# Designing a minibinder for ribosomal protein uL23

A phenylalanine sits in a short helix near the end of our target, the large ribosomal subunit protein uL23 from Symbiobacterium thermophilum. Around its aromatic ring lies a site that mixes hydrophobic side chains, charged groups and exposed backbone. Facing it is a helical minibinder of 91 residues. Every structure we discuss is a computed model of the pair, and every binding outcome is a prediction drawn from those models, with nothing measured.

Here is the target: MEARDIILKPLITEKSVAKMSEGKYAFKVRLDANKTQIKQAIEEIFGVTVVRVNTMRVRGKLRRQGKYIGRRSDWKKAIVQLKEGDSIKVFEGL

And here is the starting binder: EFKFLKYLVRKANKGNEKRAEKFIKVFKKLFEYAKTRDEKIKEELKPYYKDYTDDQLRMLADFLVEIAKQDGTPKISFDEMFSILLELKEN

Predicted structure:
Amino acid sequence: MEARDIILKPLITEKSVAKMSEGKYAFKVRLDANKTQIKQAIEEIFGVTVVRVNTMRVRGKLRRQGKYIGRRSDWKKAIVQLKEGDSIKVFEGL
Amino acid sequence: EFKFLKYLVRKANKGNEKRAEKFIKVFKKLFEYAKTRDEKIKEELKPYYKDYTDDQLRMLADFLVEIAKQDGTPKISFDEMFSILLELKEN
Repeated sequence: MEARDIILKPLITEKSVAKMSEGKYAFKVRLDANKTQIKQAIEEIFGVTVVRVNTMRVRGKLRRQGKYIGRRSDWKKAIVQLKEGDSIKVFEGL
Repeated sequence: EFKFLKYLVRKANKGNEKRAEKFIKVFKKLFEYAKTRDEKIKEELKPYYKDYTDDQLRMLADFLVEIAKQDGTPKISFDEMFSILLELKEN
């Protein structure tokens, strides 16, 4: 499973962006990904060292599509802590 | 008027306002290029993206599209933004 298939997208909120200065980054990841896979994928994509990964399962939201109401799939949130001095440079313009 | 963009870039560059202002301008120019396709803007943007991998640009595209959604402007899809970033990297 490639790193691009594990790390789906960055999670961007006021709180998550504020934590970037502390070396903490939040991502949406595959539900079946474990902490080791997430750590390795982030290190591969961004060329950084991850010292800790915290995950949580997020229940999918209800969504209306016309007259139908369905529940979106569950997903996993990961918060990674980078080694002191490391940053994700592609976001540094932030 | 790019309130969320400005807030996020300043937050991410806490303690370095000159760098924050530089990147606010760069991201605004990126959104302007998406709209106008002005070749002068393209040439100004190339140095910022030429050394990133496709996976890193994909992450940046998701990041920028979310910011644009929260600011309400521009209206741009992930595919459009990612395609632009790849274009800047390759050309």

That phenylalanine is the target's F91. Each candidate makes one or more replacements in the binder, and is built from and compared with the best design so far.

1. We begin with R19→E and F27→Y in helix 2, and D55→T in helix 4. This candidate outperforms the starting design in silico. Position 19 gives up a faint contact with the target's E92, and Y27 lacks the packing that F27 had against target G93 and L94. T55 rests on target R4 and I45, as the aspartate did. Threonine's methyl group may suit the isoleucine better, but we cannot divide the credit among simultaneous replacements. All three are carried forward.

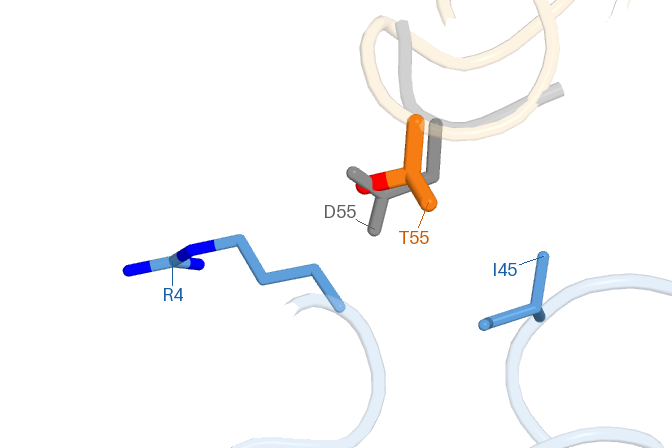
D55→T beside target R4 and I45, with the old side chain in gray, the new one in orange and target residues in blue. Throughout, dashed lines are the polar contacts of just the one model drawn; the text goes by what most predictions agree on, which may be fewer bonds.

2. Take Y48→W in helix 3 with R58→D in helix 4. The pair is predicted to be very harmful. W48 loses the tyrosine's contact with target L94, and D58 loses the arginine's hydrogen bonds to the target backbone at R4 and I7. Arginine is long and can donate to backbone carbonyls, while aspartate is a short acceptor, which plausibly explains part of the damage. We keep neither.

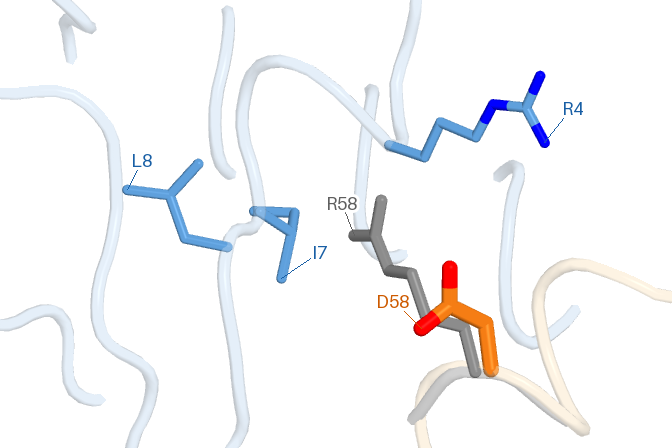
R58→D with target residues R4, I7 and L8.

3. Here we have N13→Q in helix 1 and F63→K in helix 4, and the candidate is far inferior by the score. Beforehand, N13 hydrogen-bonds to the backbone of target E92, and F63 lies against target I12 and F91. Afterward, the binder cannot be placed reliably, so we have no new contacts to read. Putting a charge into that hydrophobic patch is a likely cost, though the glutamine may contribute. Both are dropped.

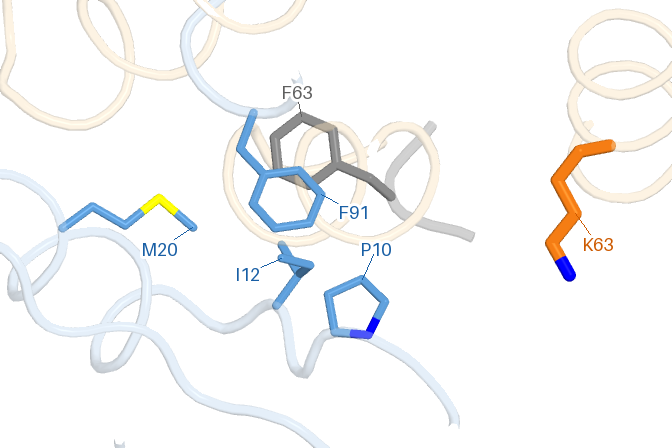
F63→K, superimposed on the earlier pose, among target P10, I12, M20 and F91.

4. Now Y52→W, in a loop, joins R58→W and F63→Y. The combination underperforms badly in silico and is set aside. The original residues meet the target at V90, at the R4 and I7 backbone, and at I12 and F91, respectively. With the replacements, no trustworthy arrangement emerges. Bulkier rings may crowd the interface, and tryptophan cannot reproduce arginine's hydrogen bonding, but no single cause is isolated.

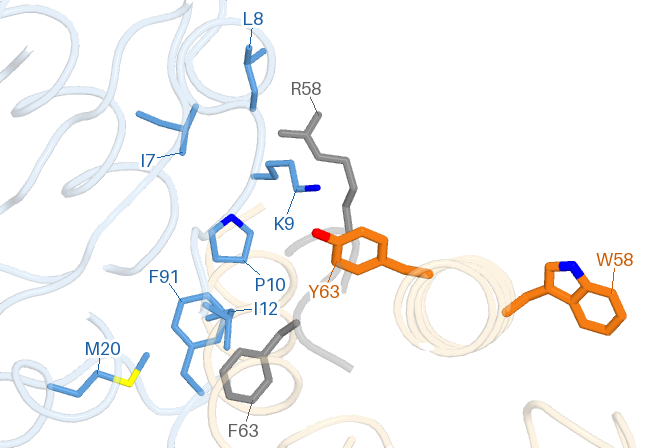
F63→Y and R58→W, laid over the earlier pose, with target I7, L8, K9, P10, I12, M20 and F91.

5. This candidate combines F4→L in helix 1 with Y48→G and R58→H. It is inferior by the score. L4 lets go of target I12, T13 and E14, G48 leaves target L94, and H58 merely grazes target R4 where arginine bonded to the backbone. New packing of binder K11 on target A18, and of binder L60 on target L94, apparently does not make up the difference. The best design so far stands.

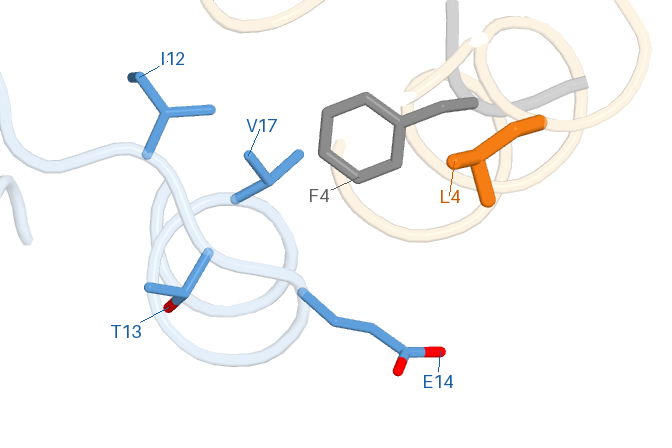
F4→L next to target I12, T13, E14 and V17.

6. E19→R, on its own, restores the starting residue in helix 2. It is predicted to be harmless, with no clear gain. The glutamate has no stable partner on the target, whereas the arginine forms a salt bridge with target E92. Meanwhile, binder A12 loses its packing on that same residue. Exposed salt bridges often yield little, because water already satisfies both charges, and that may apply here. E19 stays.

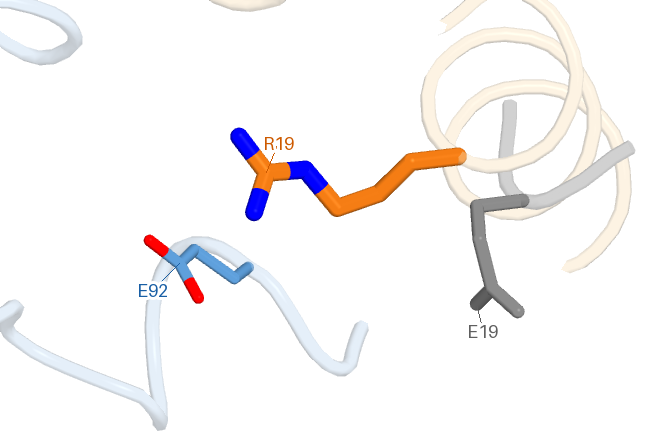
E19→R and the target's E92.

7. Consider Y7→W in helix 1, with R58→H and E66→D in helix 4. Together they are predicted to be harmful. W7 keeps target V17 and adds E14, and D66 still touches target I12. H58, however, trades the backbone hydrogen bonds for a glancing contact with target L8, while binder A12 and M59 lose target E92 and F91, respectively. Suspicion falls on the missing arginine again, although it has company in each case. None is retained.

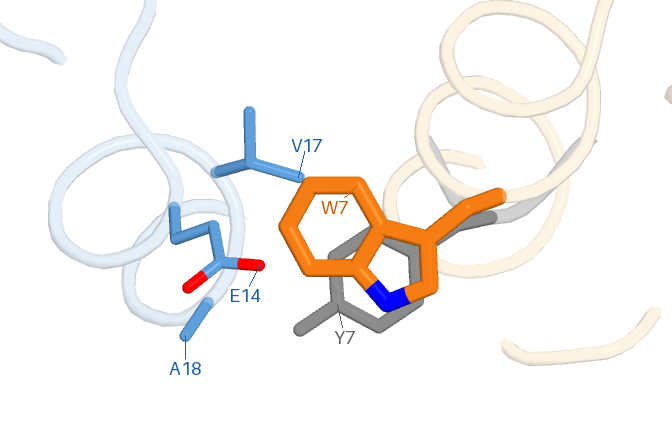
Y7→W alongside target E14, V17 and A18.

8. F23→G removes a side chain from helix 2. The candidate underperforms by a wide margin in silico. The phenylalanine lies against target E92 and G93, and without it the model finds no dependable placement for the binder. Lost packing or a more flexible helix could be responsible in this particular sequence, but we have no new contacts to check that against. The replacement is not adopted.

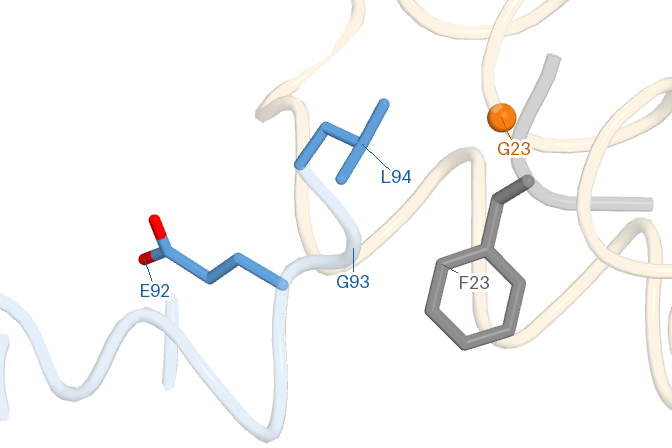
F23→G, overlaid on the earlier pose, near target E92, G93 and L94.

9. Next come F4→L, E43→K in helix 3 and K69→N in helix 4. By the score, this candidate is far inferior, and we leave it behind. Of the original residues, only F4 has steady contacts, with target I12, T13 and E14, and the new complex is too uncertain to interpret. The other replacements alter charge and might disturb the binder itself. The contacts alone do not explain so large a drop.

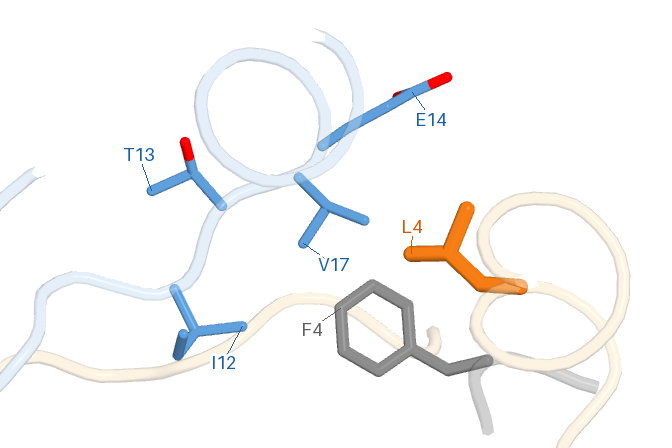
F4→L with the target's I12, T13, E14 and V17.

10. We turn to L8→V in helix 1, paired with Y27→F. The pair is predicted to be helpful. The smaller valine still meets target V17, and F27, lacking the hydroxyl, regains target G93. Elsewhere, binder Y7 gains a hydrogen bond to the backbone of target E14, while binder K11 and K14 settle against target A18 and S21. Perhaps helix 1 now sits closer, though either replacement could drive the gain. Both enter the best design so far.

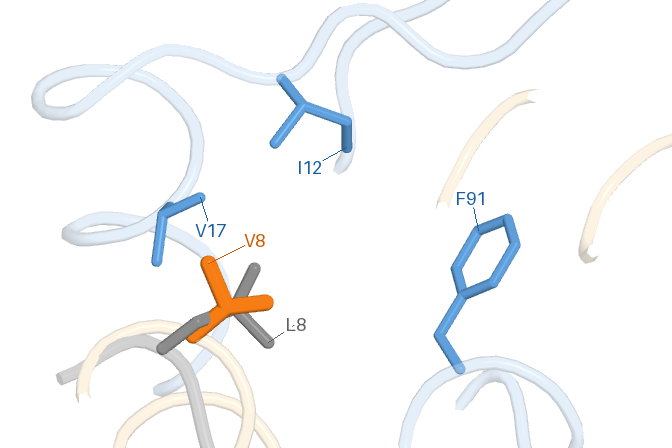
L8→V amid target I12, V17 and F91.

11. On this updated binder, the replacement is E19→R. The candidate is about level by the score. The glutamate only brushes target L94, and the arginine only brushes target E92. Since neither charge comes out ahead in either setting, position 19 seems to contribute little, and we continue with E19.

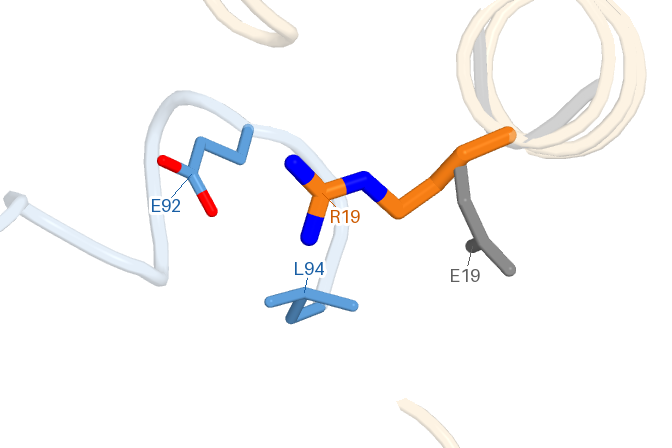
E19→R near target E92 and L94.

12. Now F23→G is made in the binder carrying V8 and F27. It outperforms the best design so far in silico and takes its place. Where the phenylalanine pressed on target E92, G93 and L94, glycine hardly reaches them. Binder A12 and F27 gain target F91, and F27 also gains target E92, although binder M59 loses F91 and Y52 loses a hydrogen bond to the target's L94 backbone. Removing the ring may let the target's tail settle against its other neighbors. Notice that the same replacement fares very poorly in candidate 8, so its effect depends on position 8, position 27 or both.

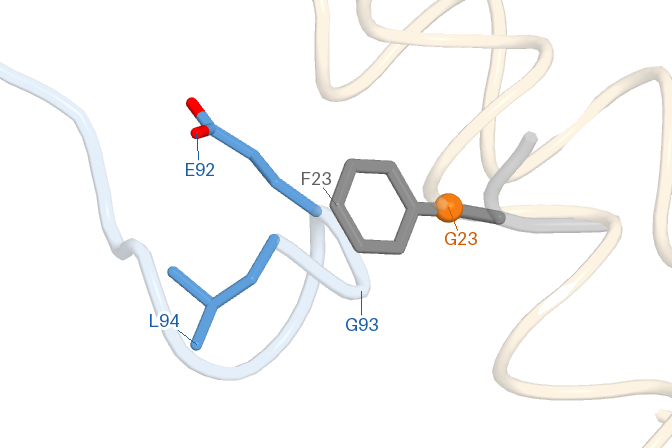
F23→G facing target E92, G93 and L94.

13. Both F4→N and N13→Y fall in helix 1. Together they are predicted to be harmless, but offer no advantage and are not kept. N4 loses target I12, while Y13 preserves the packing and backbone hydrogen bond at target E92. Other contacts rearrange, with binder V8 gaining target M20 and binder A12 losing target F91 and E92. Either F4 is dispensable here, or the gains offset its loss.

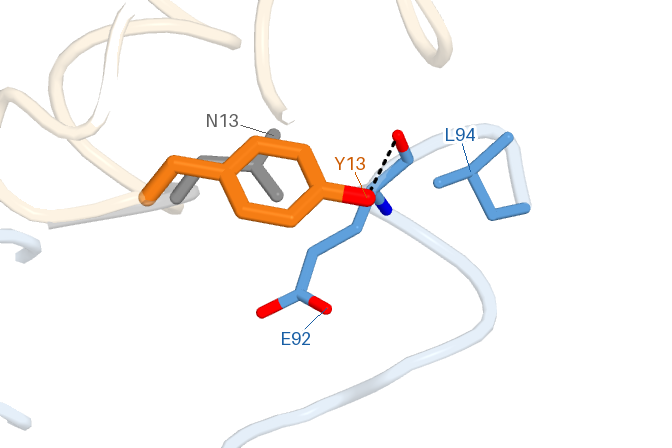
N13→Y beside target E92 and L94.

14. G23→L puts a branched hydrophobic side chain on helix 2. This candidate underperforms in silico. Leucine rests on target E92 and G93, and binder M59 recovers target F91. However, binder A12 and F27 both lose F91, and A12 loses target E92 too. That largely reverses the rearrangement in candidate 12, suggesting that, with V8 and F27 present, free space here is worth more than direct packing. G23 remains.

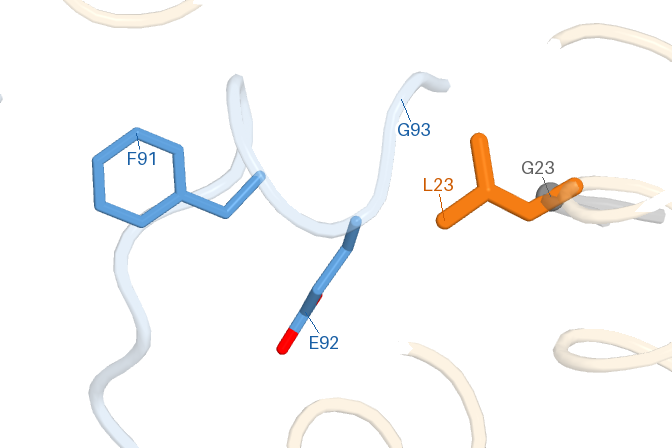
G23→L with target F91, E92 and G93.

15. With N13→H alone, performance in silico is essentially unchanged. Like asparagine, histidine lies against target E92 and hydrogen-bonds to its backbone, and it also reaches target L94. Binder V26 picks up target G93, while binder A12 loses target F91 and E92. This looks like an even exchange between side chains that can both donate a hydrogen bond, and N13 stays.

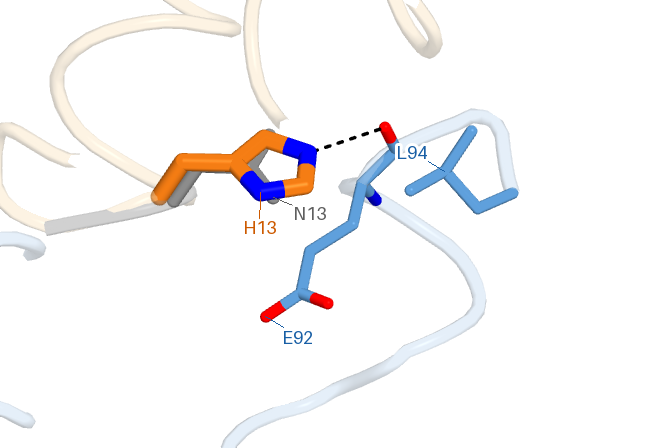
N13→H next to target E92 and L94.

16. In helix 4, we have the neighbors D62→K and F63→I. The candidate is neither superior nor inferior by the score. Despite its reversed charge, K62 lies on target K9 and P10 as the aspartate did. I63 keeps target F91 and exchanges I12 for P10 and V90, while binder F27 loses target F91 and E92. Isoleucine is wholly nonpolar, unlike the lysine and tyrosine seen earlier at 63, which may be why it is tolerated. Neither replacement goes forward.

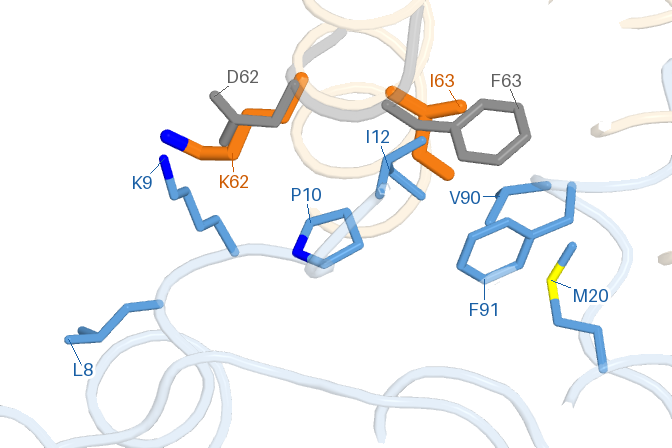
F63→I and D62→K among target L8, K9, P10, I12, M20, V90 and F91.

17. The single replacement N13→R is predicted to be strongly harmful. Arginine loses the asparagine's hold on target E92 and finds no stable substitute. The binder shifts, so that its F4 leaves target I12 and its Y7 and V8 leave target V17, while its Y49 and Y52 bond to the target backbone at G93 and V90. Since tyrosine and histidine are accommodated, arginine's charge or reach is a likelier problem than bulk alone. We keep N13.

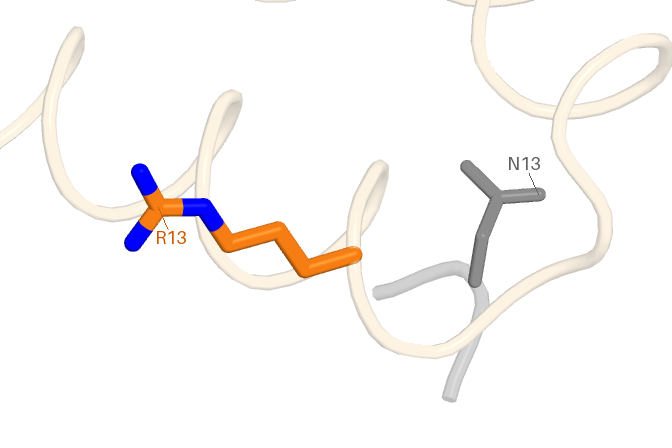
N13→R, with the old binder superimposed on the new pose and no target residue near enough to draw.

18. L60→A shortens a side chain in helix 4, and is predicted to be harmless, without benefit. Leucine sits against target V90, which alanine scarcely reaches. Binder V26 gains target G93, and binder N13 loses its hydrogen bond to the target's E92 backbone. Apparently neither that bond nor the leucine's bulk is indispensable. L60 is retained.

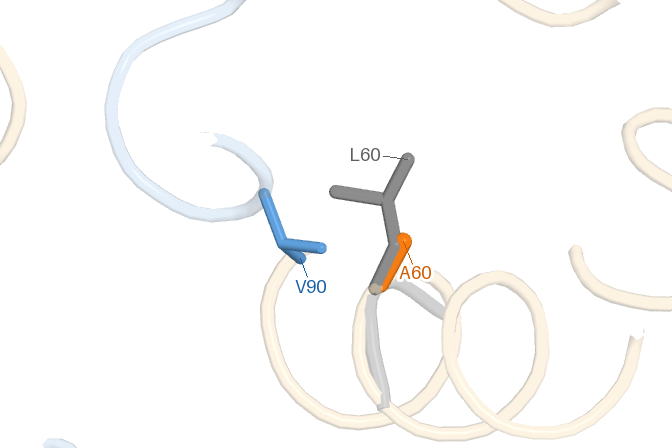
L60→A and the target's V90.

The overall best is candidate 12, which far outperforms the start in silico and has a confidently modeled interface. It differs from the start by L8→V, R19→E, F23→G and D55→T.

Its sequence is: EFKFLKYVVRKANKGNEKEAEKGIKVFKKLFEYAKTRDEKIKEELKPYYKDYTDTQLRMLADFLVEIAKQDGTPKISFDEMFSILLELKEN

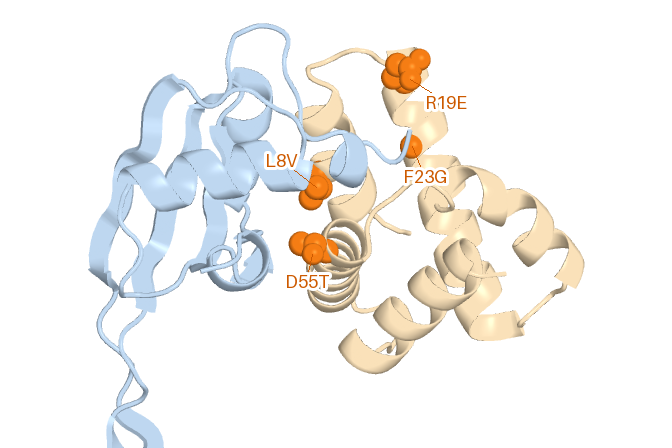
The whole final complex, with the target in pale blue, the binder in pale orange and side chains that differ from the start as orange spheres.

So what does this target want? Along binder helix 4, the predictions favor a nonpolar side chain at 63, phenylalanine or possibly isoleucine, against target F91. They also favor arginine at 58, bonding to the target backbone at R4, I7 and L8. Both preferences rest on combined replacements. Around these positions, binder M59 covers target I7 and F46, T55 meets target R4 and I45, and Q56 bonds to the backbone of that I45.

In helices 1 and 2, the predictions favor valine at 8 against target V17 together with phenylalanine at 27. With that pair present, glycine at 23 appears to let binder A12 and F27 reach target F91 and E92. Position 13 suits a neutral hydrogen-bond donor such as asparagine or histidine, while 19 accepts either charge and 60 tolerates alanine. The models argue against giving up R58, placing a charge at 63, putting arginine at 13, and choosing the size of residue 23 without regard to the rest of the binder.